Mutating a nanobody against a glycosyl hydrolase family 32 protein

The target was a glycosyl hydrolase family 32 N-terminal domain-containing protein from Candidatus Gallibacteroides avistercoris, or possibly one domain of it. Its site combined largely hydrophobic strand residues with a long loop carrying polar and charged side chains.

Target sequence: MFKHGDWYYMFYIGFENVDLARIGVARSRDGITNWERFPANPIISPDKDQWDASACYKPFVIYDTKEKKWRLWYNGRNGSFEQIGLAIYNGEDLGFPK

Starting binder, a 121-residue nanobody (VHH): EVQLVESGGGLVQAGGSLRLSCAASGRTFSIDKMGWFRQAPGKERTFVARIRLYFVSIYYADSVKGRFTISRDNAKNTVYLQMNSLKPEDTAIYYCAANLRRETSPGYRYWGQGTQVTVSS

The two are predicted to dock like this:
Amino acid sequence: MFKHGDWYYMFYIGFENVDLARIGVARSRDGITNWERFPANPIISPDKDQWDASACYKPFVIYDTKEKKWRLWYNGRNGSFEQIGLAIYNGEDLGFPK
Amino acid sequence: EVQLVESGGGLVQAGGSLRLSCAASGRTFSIDKMGWFRQAPGKERTFVARIRLYFVSIYYADSVKGRFTISRDNAKNTVYLQMNSLKPEDTAIYYCAANLRRETSPGYRYWGQGTQVTVSS
Repeated sequence: MFKHGDWYYMFYIGFENVDLARIGVARSRDGITNWERFPANPIISPDKDQWDASACYKPFVIYDTKEKKWRLWYNGRNGSFEQIGLAIYNGEDLGFPK
Repeated sequence: EVQLVESGGGLVQAGGSLRLSCAASGRTFSIDKMGWFRQAPGKERTFVARIRLYFVSIYYADSVKGRFTISRDNAKNTVYLQMNSLKPEDTAIYYCAANLRRETSPGYRYWGQGTQVTVSS
């Protein structure tokens, strides 16, 4: 869970089927109740025939205030092989509706 | 529905460069990722490069790392493939592909018509 501005953000995993983990994001004013899911979730999904084809999970995020970018590290798995990936959102508001 | 149109293919000498473009139209705000694939004569279509568009991440096939660069225009729904140090084995039809955020499949649902790249000795 990550606090930025007036919001608490949660980057979480959800399963499409038993094993196919995807990453989504939600936000809350108090970090406890009334979580608003991003309408266009999931934000990171497995990519067929690639290093993260089996699952995307263990999201970790920071907001870089100088560059105004969100940096998201995550685990990708392909079969039994795991690697860490980095994904970047340019901007502050993550595109949530008002 | 998304439509993809590739451009920029052609004939080039080995060691040369080409820049491919893929313009997306239709419901482009829903695109999760765009990628490039290629198909050499008599072979299966293979992965070249992919870029995710919301949280941006880039991945290349080992055979093109360091020579090819995938990028996008921040203001437009266009991705590019800059191909440098081209080799005869890069000769193929290059296809642009896209998938939407809410697609359940990890693959690519939308495909362009392809653009021919020919690298001569």

All structures and outcomes here were computed, and none was tested by experiment. Numbering is sequential along each chain and follows no antibody scheme.

At the start, the binder's CDR2 laid Y54 and F55 against a hydrophobic patch around target I43, Y89 and L94. Binder K33 and R50 paired with target D47, while CDR3 ran along the loop from target P39 to K48. Each variant was made from and compared with the best design so far, called the working design.

1. K33Y/Y54N in the binder was expected to lower affinity for the target sharply, and was discarded. K33 in CDR1 had formed a salt bridge with target D47, and Y54 in CDR2 had rested against target F38, I43, Y89 and L94. The variant could not be placed reliably on the target. Losing the charge, the aromatic packing or both may have been responsible.

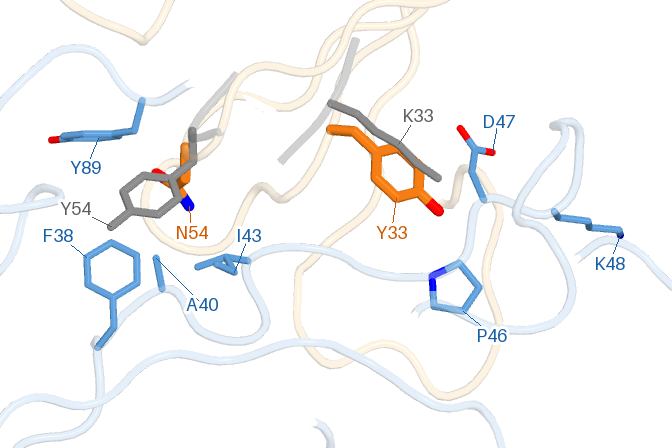
Binder K33Y/Y54N near target F38, I43, D47 and Y89, with old side chains gray, new ones orange and target residues blue. Only one of the repeated predictions is pictured each time, with dashes for its possible hydrogen bonds; only those that persist from model to model count as bonds in the text.

2. With R52W/Y54D/R102H, predicted target engagement fell far below that of the working design, which was retained. R52 in CDR2 had paired with target D52 and hydrogen-bonded to target Y74 and the S45 backbone, while R102 in CDR3 had bonded to the target's P39 backbone. No dependable binding arrangement emerged. Aspartate would plausibly suit the hydrophobic surroundings of binder Y54 poorly, but its effect was not isolated.

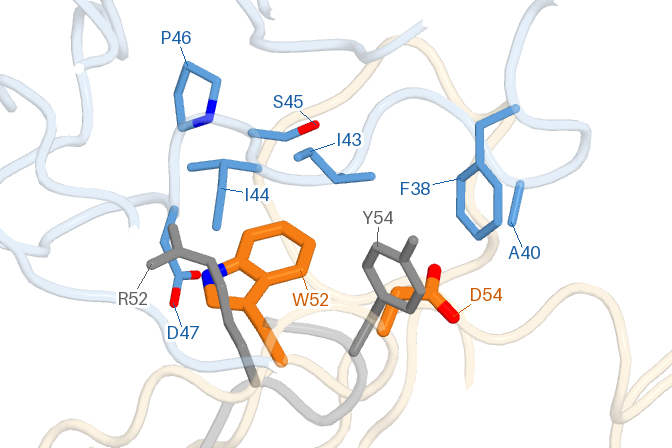
Binder R52W/Y54D with target F38, I43, I44 and S45.

3. E103D left modelled binding about as it was and was not adopted. This CDR3 residue had hydrogen-bonded to target R22 through its backbone, whereas the shorter aspartate only grazed R22. That bond apparently mattered little.

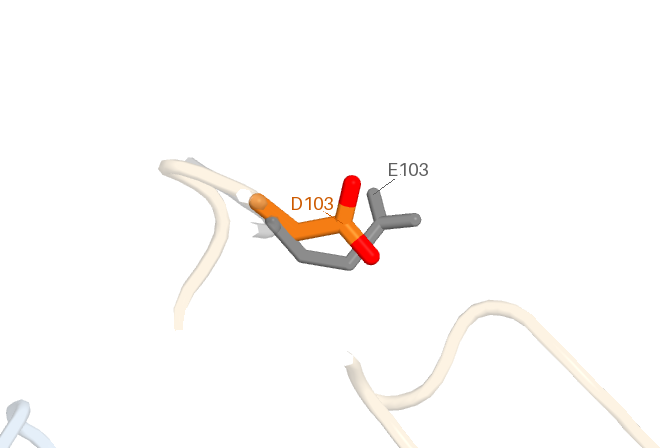
Binder E103D, with no target residue near enough to be drawn.

4. Y59F in the binder was expected to leave affinity essentially intact, and the tyrosine stayed. Either ring at this CDR2 position lay against target Q50 and W51, suggesting that the hydroxyl added little.

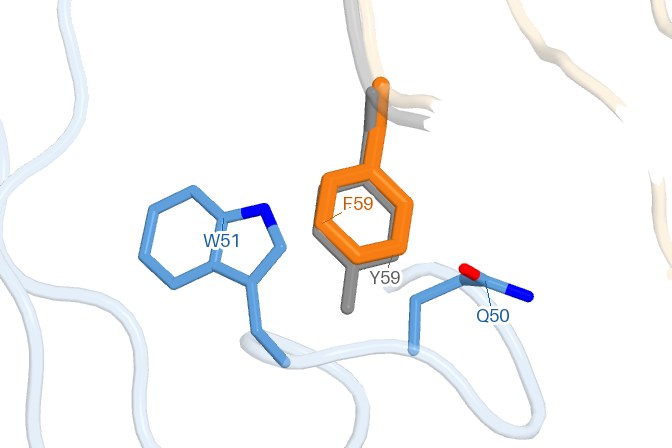
Binder Y59F beside target Q50 and W51.

5. The predicted effect of R101N/Y108R, both in CDR3, was improved engagement, and this became the working design. R101 had leaned on target A40, while N101 only brushed target P42. Y108 had skimmed target D47, and R108 made no lasting contact. Binder P106 also lost its packing on target P46 and D47 and its backbone bond to K48. These contacts did not explain the gain.

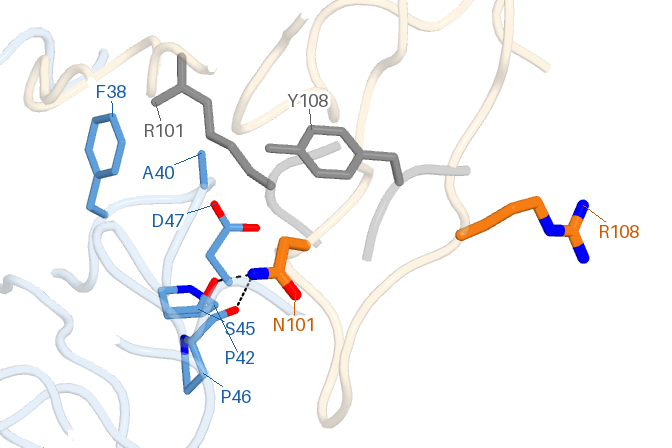
Binder R101N/Y108R with target A40, P42, P46 and D47.

6. D32N/N101R/R102S weakened modelled binding and was set aside. In CDR1, D32 had hydrogen-bonded to target S45, which the neutral N32 scarcely reached. In CDR3, R101 returned to target A40, and position 102 exchanged faint contacts for a backbone bond to target R22. The lost S45 bond might have contributed, but the mutations could not be judged separately.

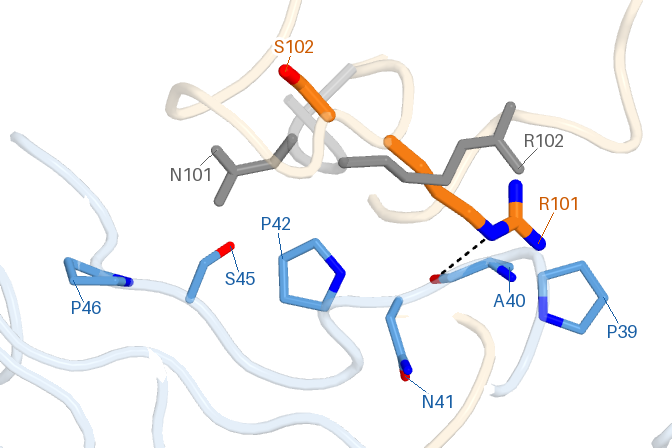
Binder N101R/R102S near target P39, A40, N41 and P42.

7. D32E in the binder was expected to raise affinity and was carried forward. Glutamate kept the hydrogen bond to target S45, added bonding to its backbone, and settled against target I43, I44 and S45. Neighbouring binder K33 gained bonds to the backbone of target S45 and P46. With the charge unchanged, the extra methylene probably helped by giving CDR1 more reach.

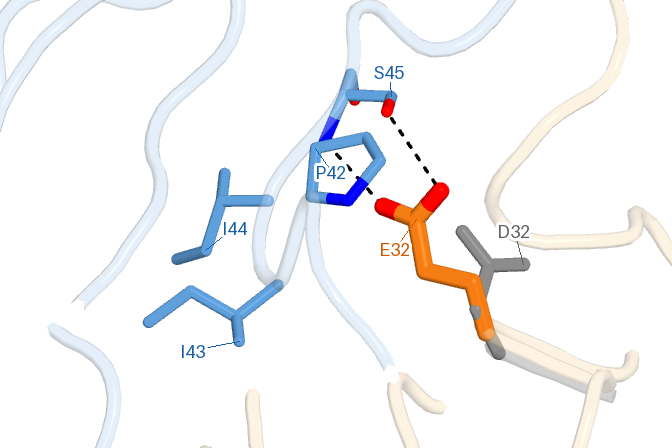
Binder D32E beside target I43, I44 and S45.

8. With R102Y, predicted engagement was comparable to that of the working design, so arginine remained. It had only grazed target P39 and N41, and tyrosine found no consistent partner, as might be expected of a peripheral CDR3 side chain. Binder F29 gained packing against target P39 and A40 without evident net benefit.

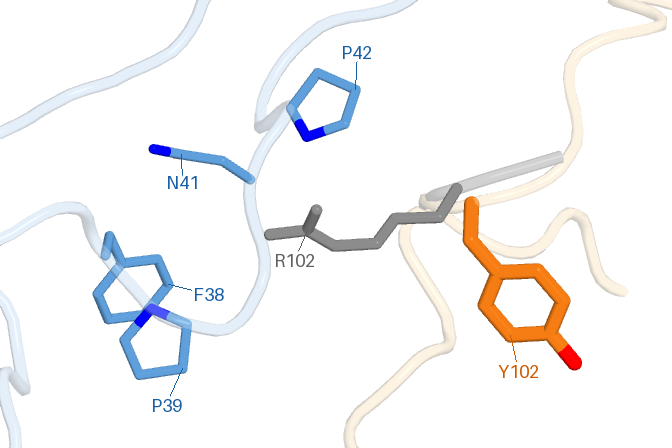
Binder R102Y near target F38, P39, N41 and P42.

9. N99K strengthened modelled binding and joined the working design. The CDR3 asparagine had made no stable contact, whereas lysine lay against target D47. A long, positive side chain plausibly suited this acidic spot, although no salt bridge was seen. Binder R50 shifted its packing from target D47 to Q50, where it also hydrogen-bonded, and binder N101 gained a bond to the target's N41 backbone.

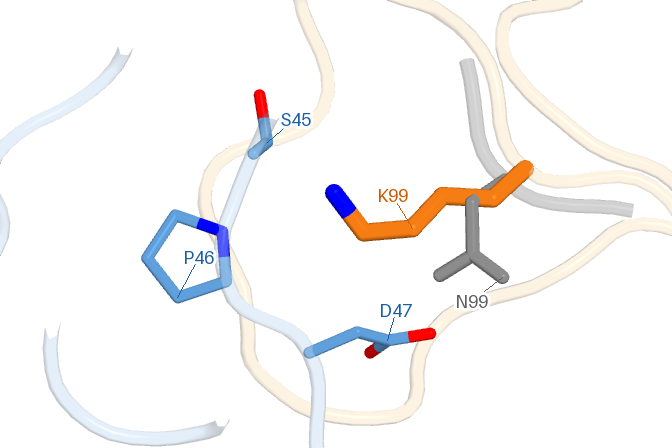
Binder N99K beside target S45, P46 and D47.

10. F29S in the binder was expected to leave affinity about the same and was not kept. The CDR1 phenylalanine had covered target P39 and A40, while the small serine hardly met A40. That packing therefore seemed dispensable.

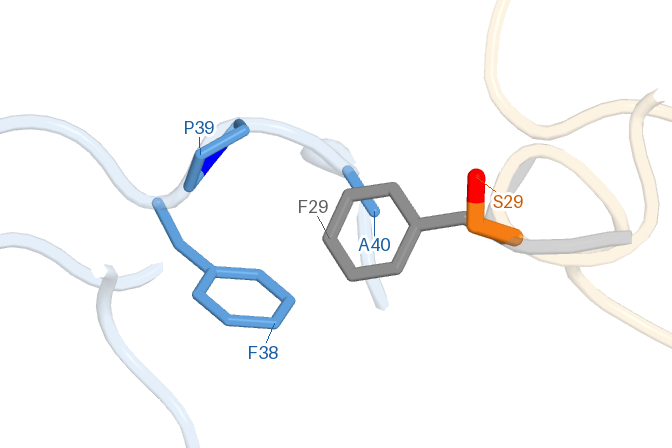
Binder F29S with target F38, P39 and A40.

11. The predicted effect of E32Y/N101G/T104I was greatly reduced engagement, and the variant was dropped. Y32 still bonded to the backbone of target S45 but lost glutamate's other contacts. G101 gave up asparagine's bonds and packing at target A40 and N41, and binder K99 and G107 lost their hold on target D47. In CDR3, I104 extended threonine's contact with target E16 to L20 and R22, evidently without making up for the losses.

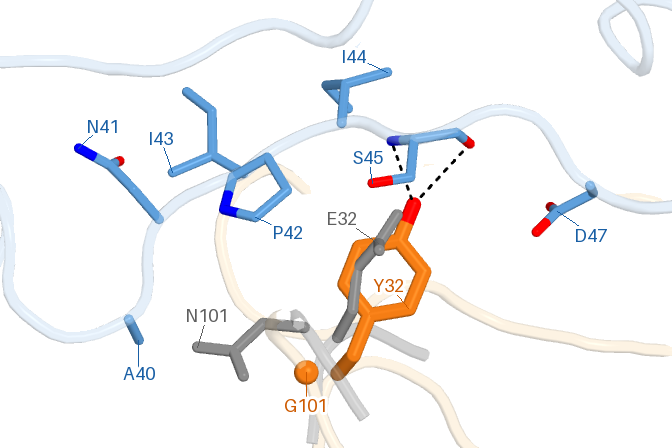
Binder E32Y/N101G with target A40, N41, I43, I44 and S45.

12. S57T/K99Y weakened modelled binding and was not retained. Threonine in CDR2 sat against target A87 as serine had, but Y99 lost lysine's contact with target D47. Binder N101 also lost its bond to target N41, and binder R109 approached the like-charged target K48. The contacts pointed toward position 99, though neither mutation was tested alone.

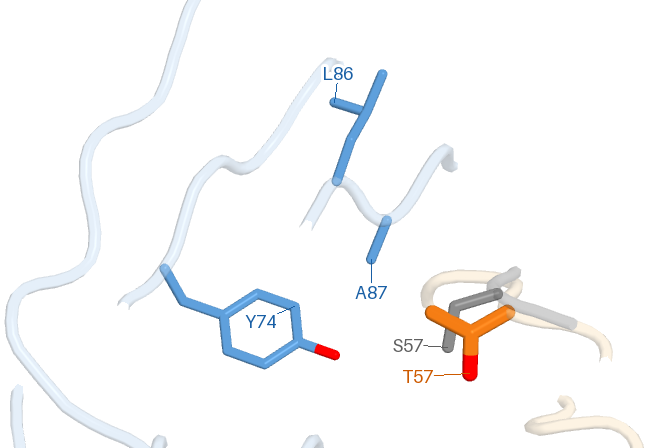
Binder S57T beside target Y74, L86 and A87.

13. K99N/N101R/E103D in the binder was expected to lower affinity substantially, leaving the working design unchanged. N99 no longer reached target D47. R101 bonded to the target backbone at A40 and P42 instead of A40 and N41, and binder E32 lost packing on target I43 and I44. Neither acid at position 103 made steady contact, and E103D had been neutral earlier, so the reversions at 99 and 101 were the likelier causes.

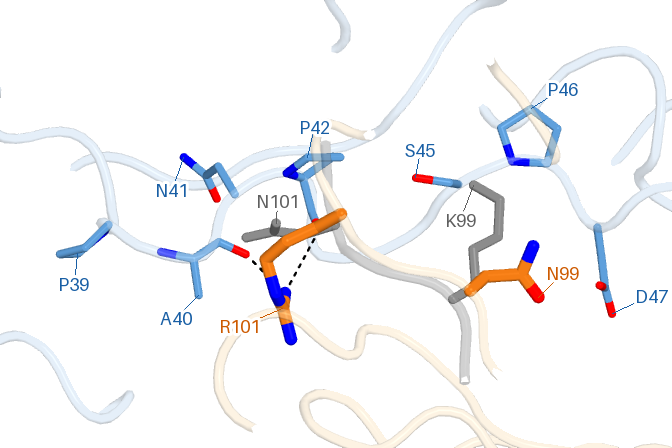
Binder K99N/N101R near target A40, N41, P42 and D47.

14. With R102P, predicted engagement fell far below that of the working design, and arginine was kept. Proline pressed against target R22 and P42, where arginine had merely brushed P39 and N41. However, binder K99 and G107 lost their contacts with target D47, and binder E32 came away from target I43. Proline restricts the backbone and lacks an amide hydrogen, so it may have distorted CDR3 in a way that tyrosine had not.

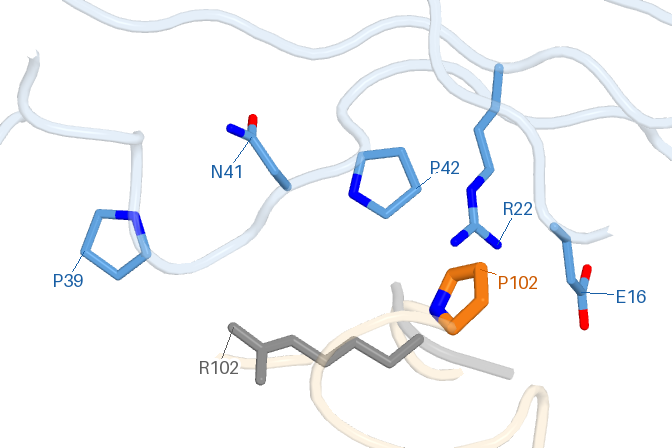
Binder R102P with target R22, P39, N41 and P42.

15. F29Y/K99E greatly weakened modelled binding and was discarded. Y29 retained only a trace of phenylalanine's contact with target A40. E99 lost lysine's contact with target D47, and the backbone bond from binder G107 to D47 also disappeared. Since F29S had shed similar packing harmlessly, repulsion between E99 and the target's aspartate was the more plausible explanation, though not an isolated one.

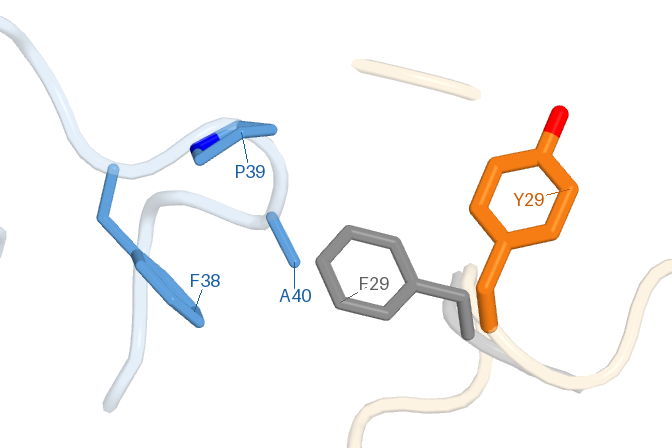
Binder F29Y beside target F38, P39 and A40.

16. R52I/S57N/S105T in the binder was expected to raise affinity and became the working design. In CDR2, I52 preserved packing on target I44 but gave up arginine's salt bridge to target D52 and its bonds to S45 and Y74. N57 stayed against target A87 and added hydrogen bonds to target W51, Y74 and the L86 backbone. In CDR3, T105 lightly touched target D47, where serine had no regular contact. The N57 amide, both donor and acceptor, may have offset the lost bonds, but the gain belonged to the set.

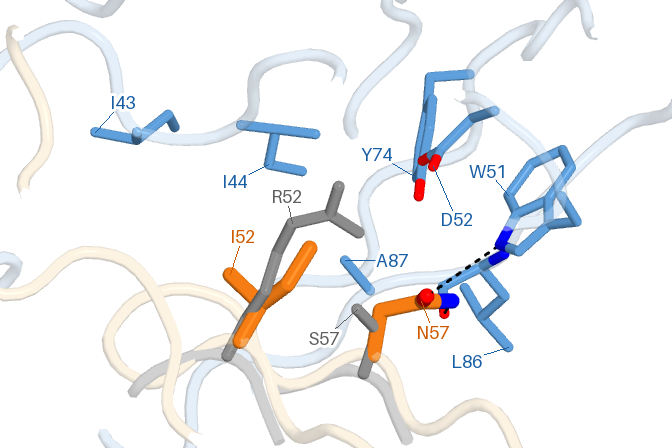
Binder R52I/S57N with target I44, W51, D52, Y74 and L86.

17. The predicted effect of N101I was reduced engagement, so asparagine stayed. Isoleucine rested against target A40 but lost the hydrogen bonds to the target's A40 and N41 backbone and the packing on N41. This single change suggested that a small polar amide suited that stretch better than a branched hydrocarbon.

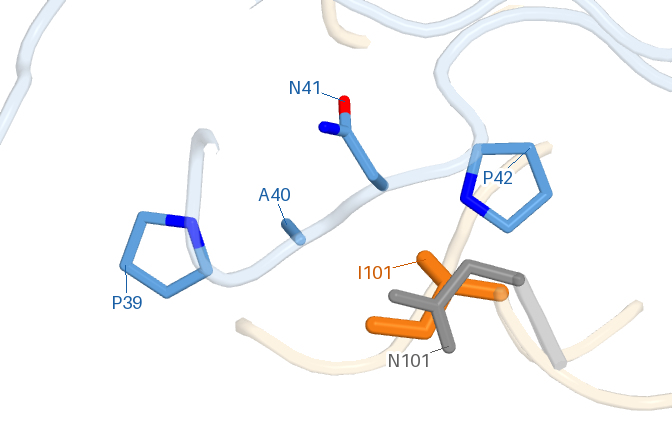
Binder N101I near target P39, A40, N41 and P42.

The best design overall was variant 16, which carried D32E/R52I/S57N/N99K/R101N/S105T/Y108R and was predicted to bind far better than the starting nanobody.

Final sequence: EVQLVESGGGLVQAGGSLRLSCAASGRTFSIEKMGWFRQAPGKERTFVARIILYFVNIYYADSVKGRFTISRDNAKNTVYLQMNSLKPEDTAIYYCAAKLNRETTPGRRYWGQGTQVTVSS

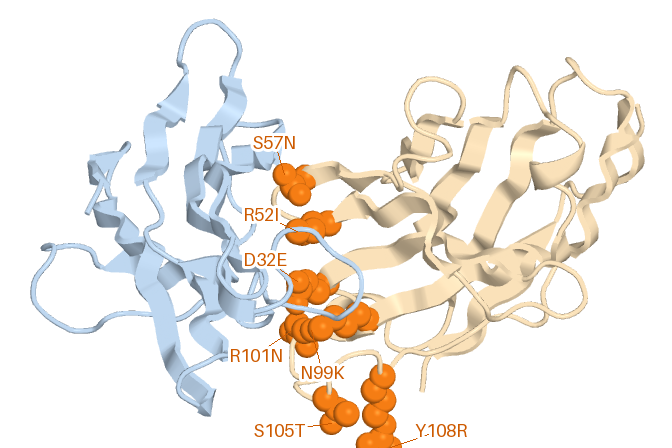
The whole final complex, with the target pale blue, the binder pale orange and side chains that differ from the start as orange spheres.

The predictions favored a binder that covered the target's hydrophobic patch with CDR2. Aromatic Y54 and F55 lay around target I43, Y89 and L94, and binder V56 paired backbone to backbone with target I88. These contacts were present at both start and finish, although none was tested alone. Binder position 59 accepted either tyrosine or phenylalanine, and isoleucine at 52 with asparagine at 57 was favored as part of a combination.

Along the target's loop, the clearest preferences were for glutamate at binder position 32, reaching target I43 to S45, lysine at 99, beside target D47, and asparagine at 101, bonding to the target's A40 and N41 backbone. In the final model, binder R50 also paired with target D52, and binder R109 with target D47 and D49, consistent with a preference for positive charge facing this acidic stretch.

Binder positions 29, 102 and 103 tolerated some change. The predictions argued against proline at 102 and isoleucine at 101 and, less directly, against replacing the lysine at 99 or trading the aromatic ring at 54 for a small polar or acidic side chain.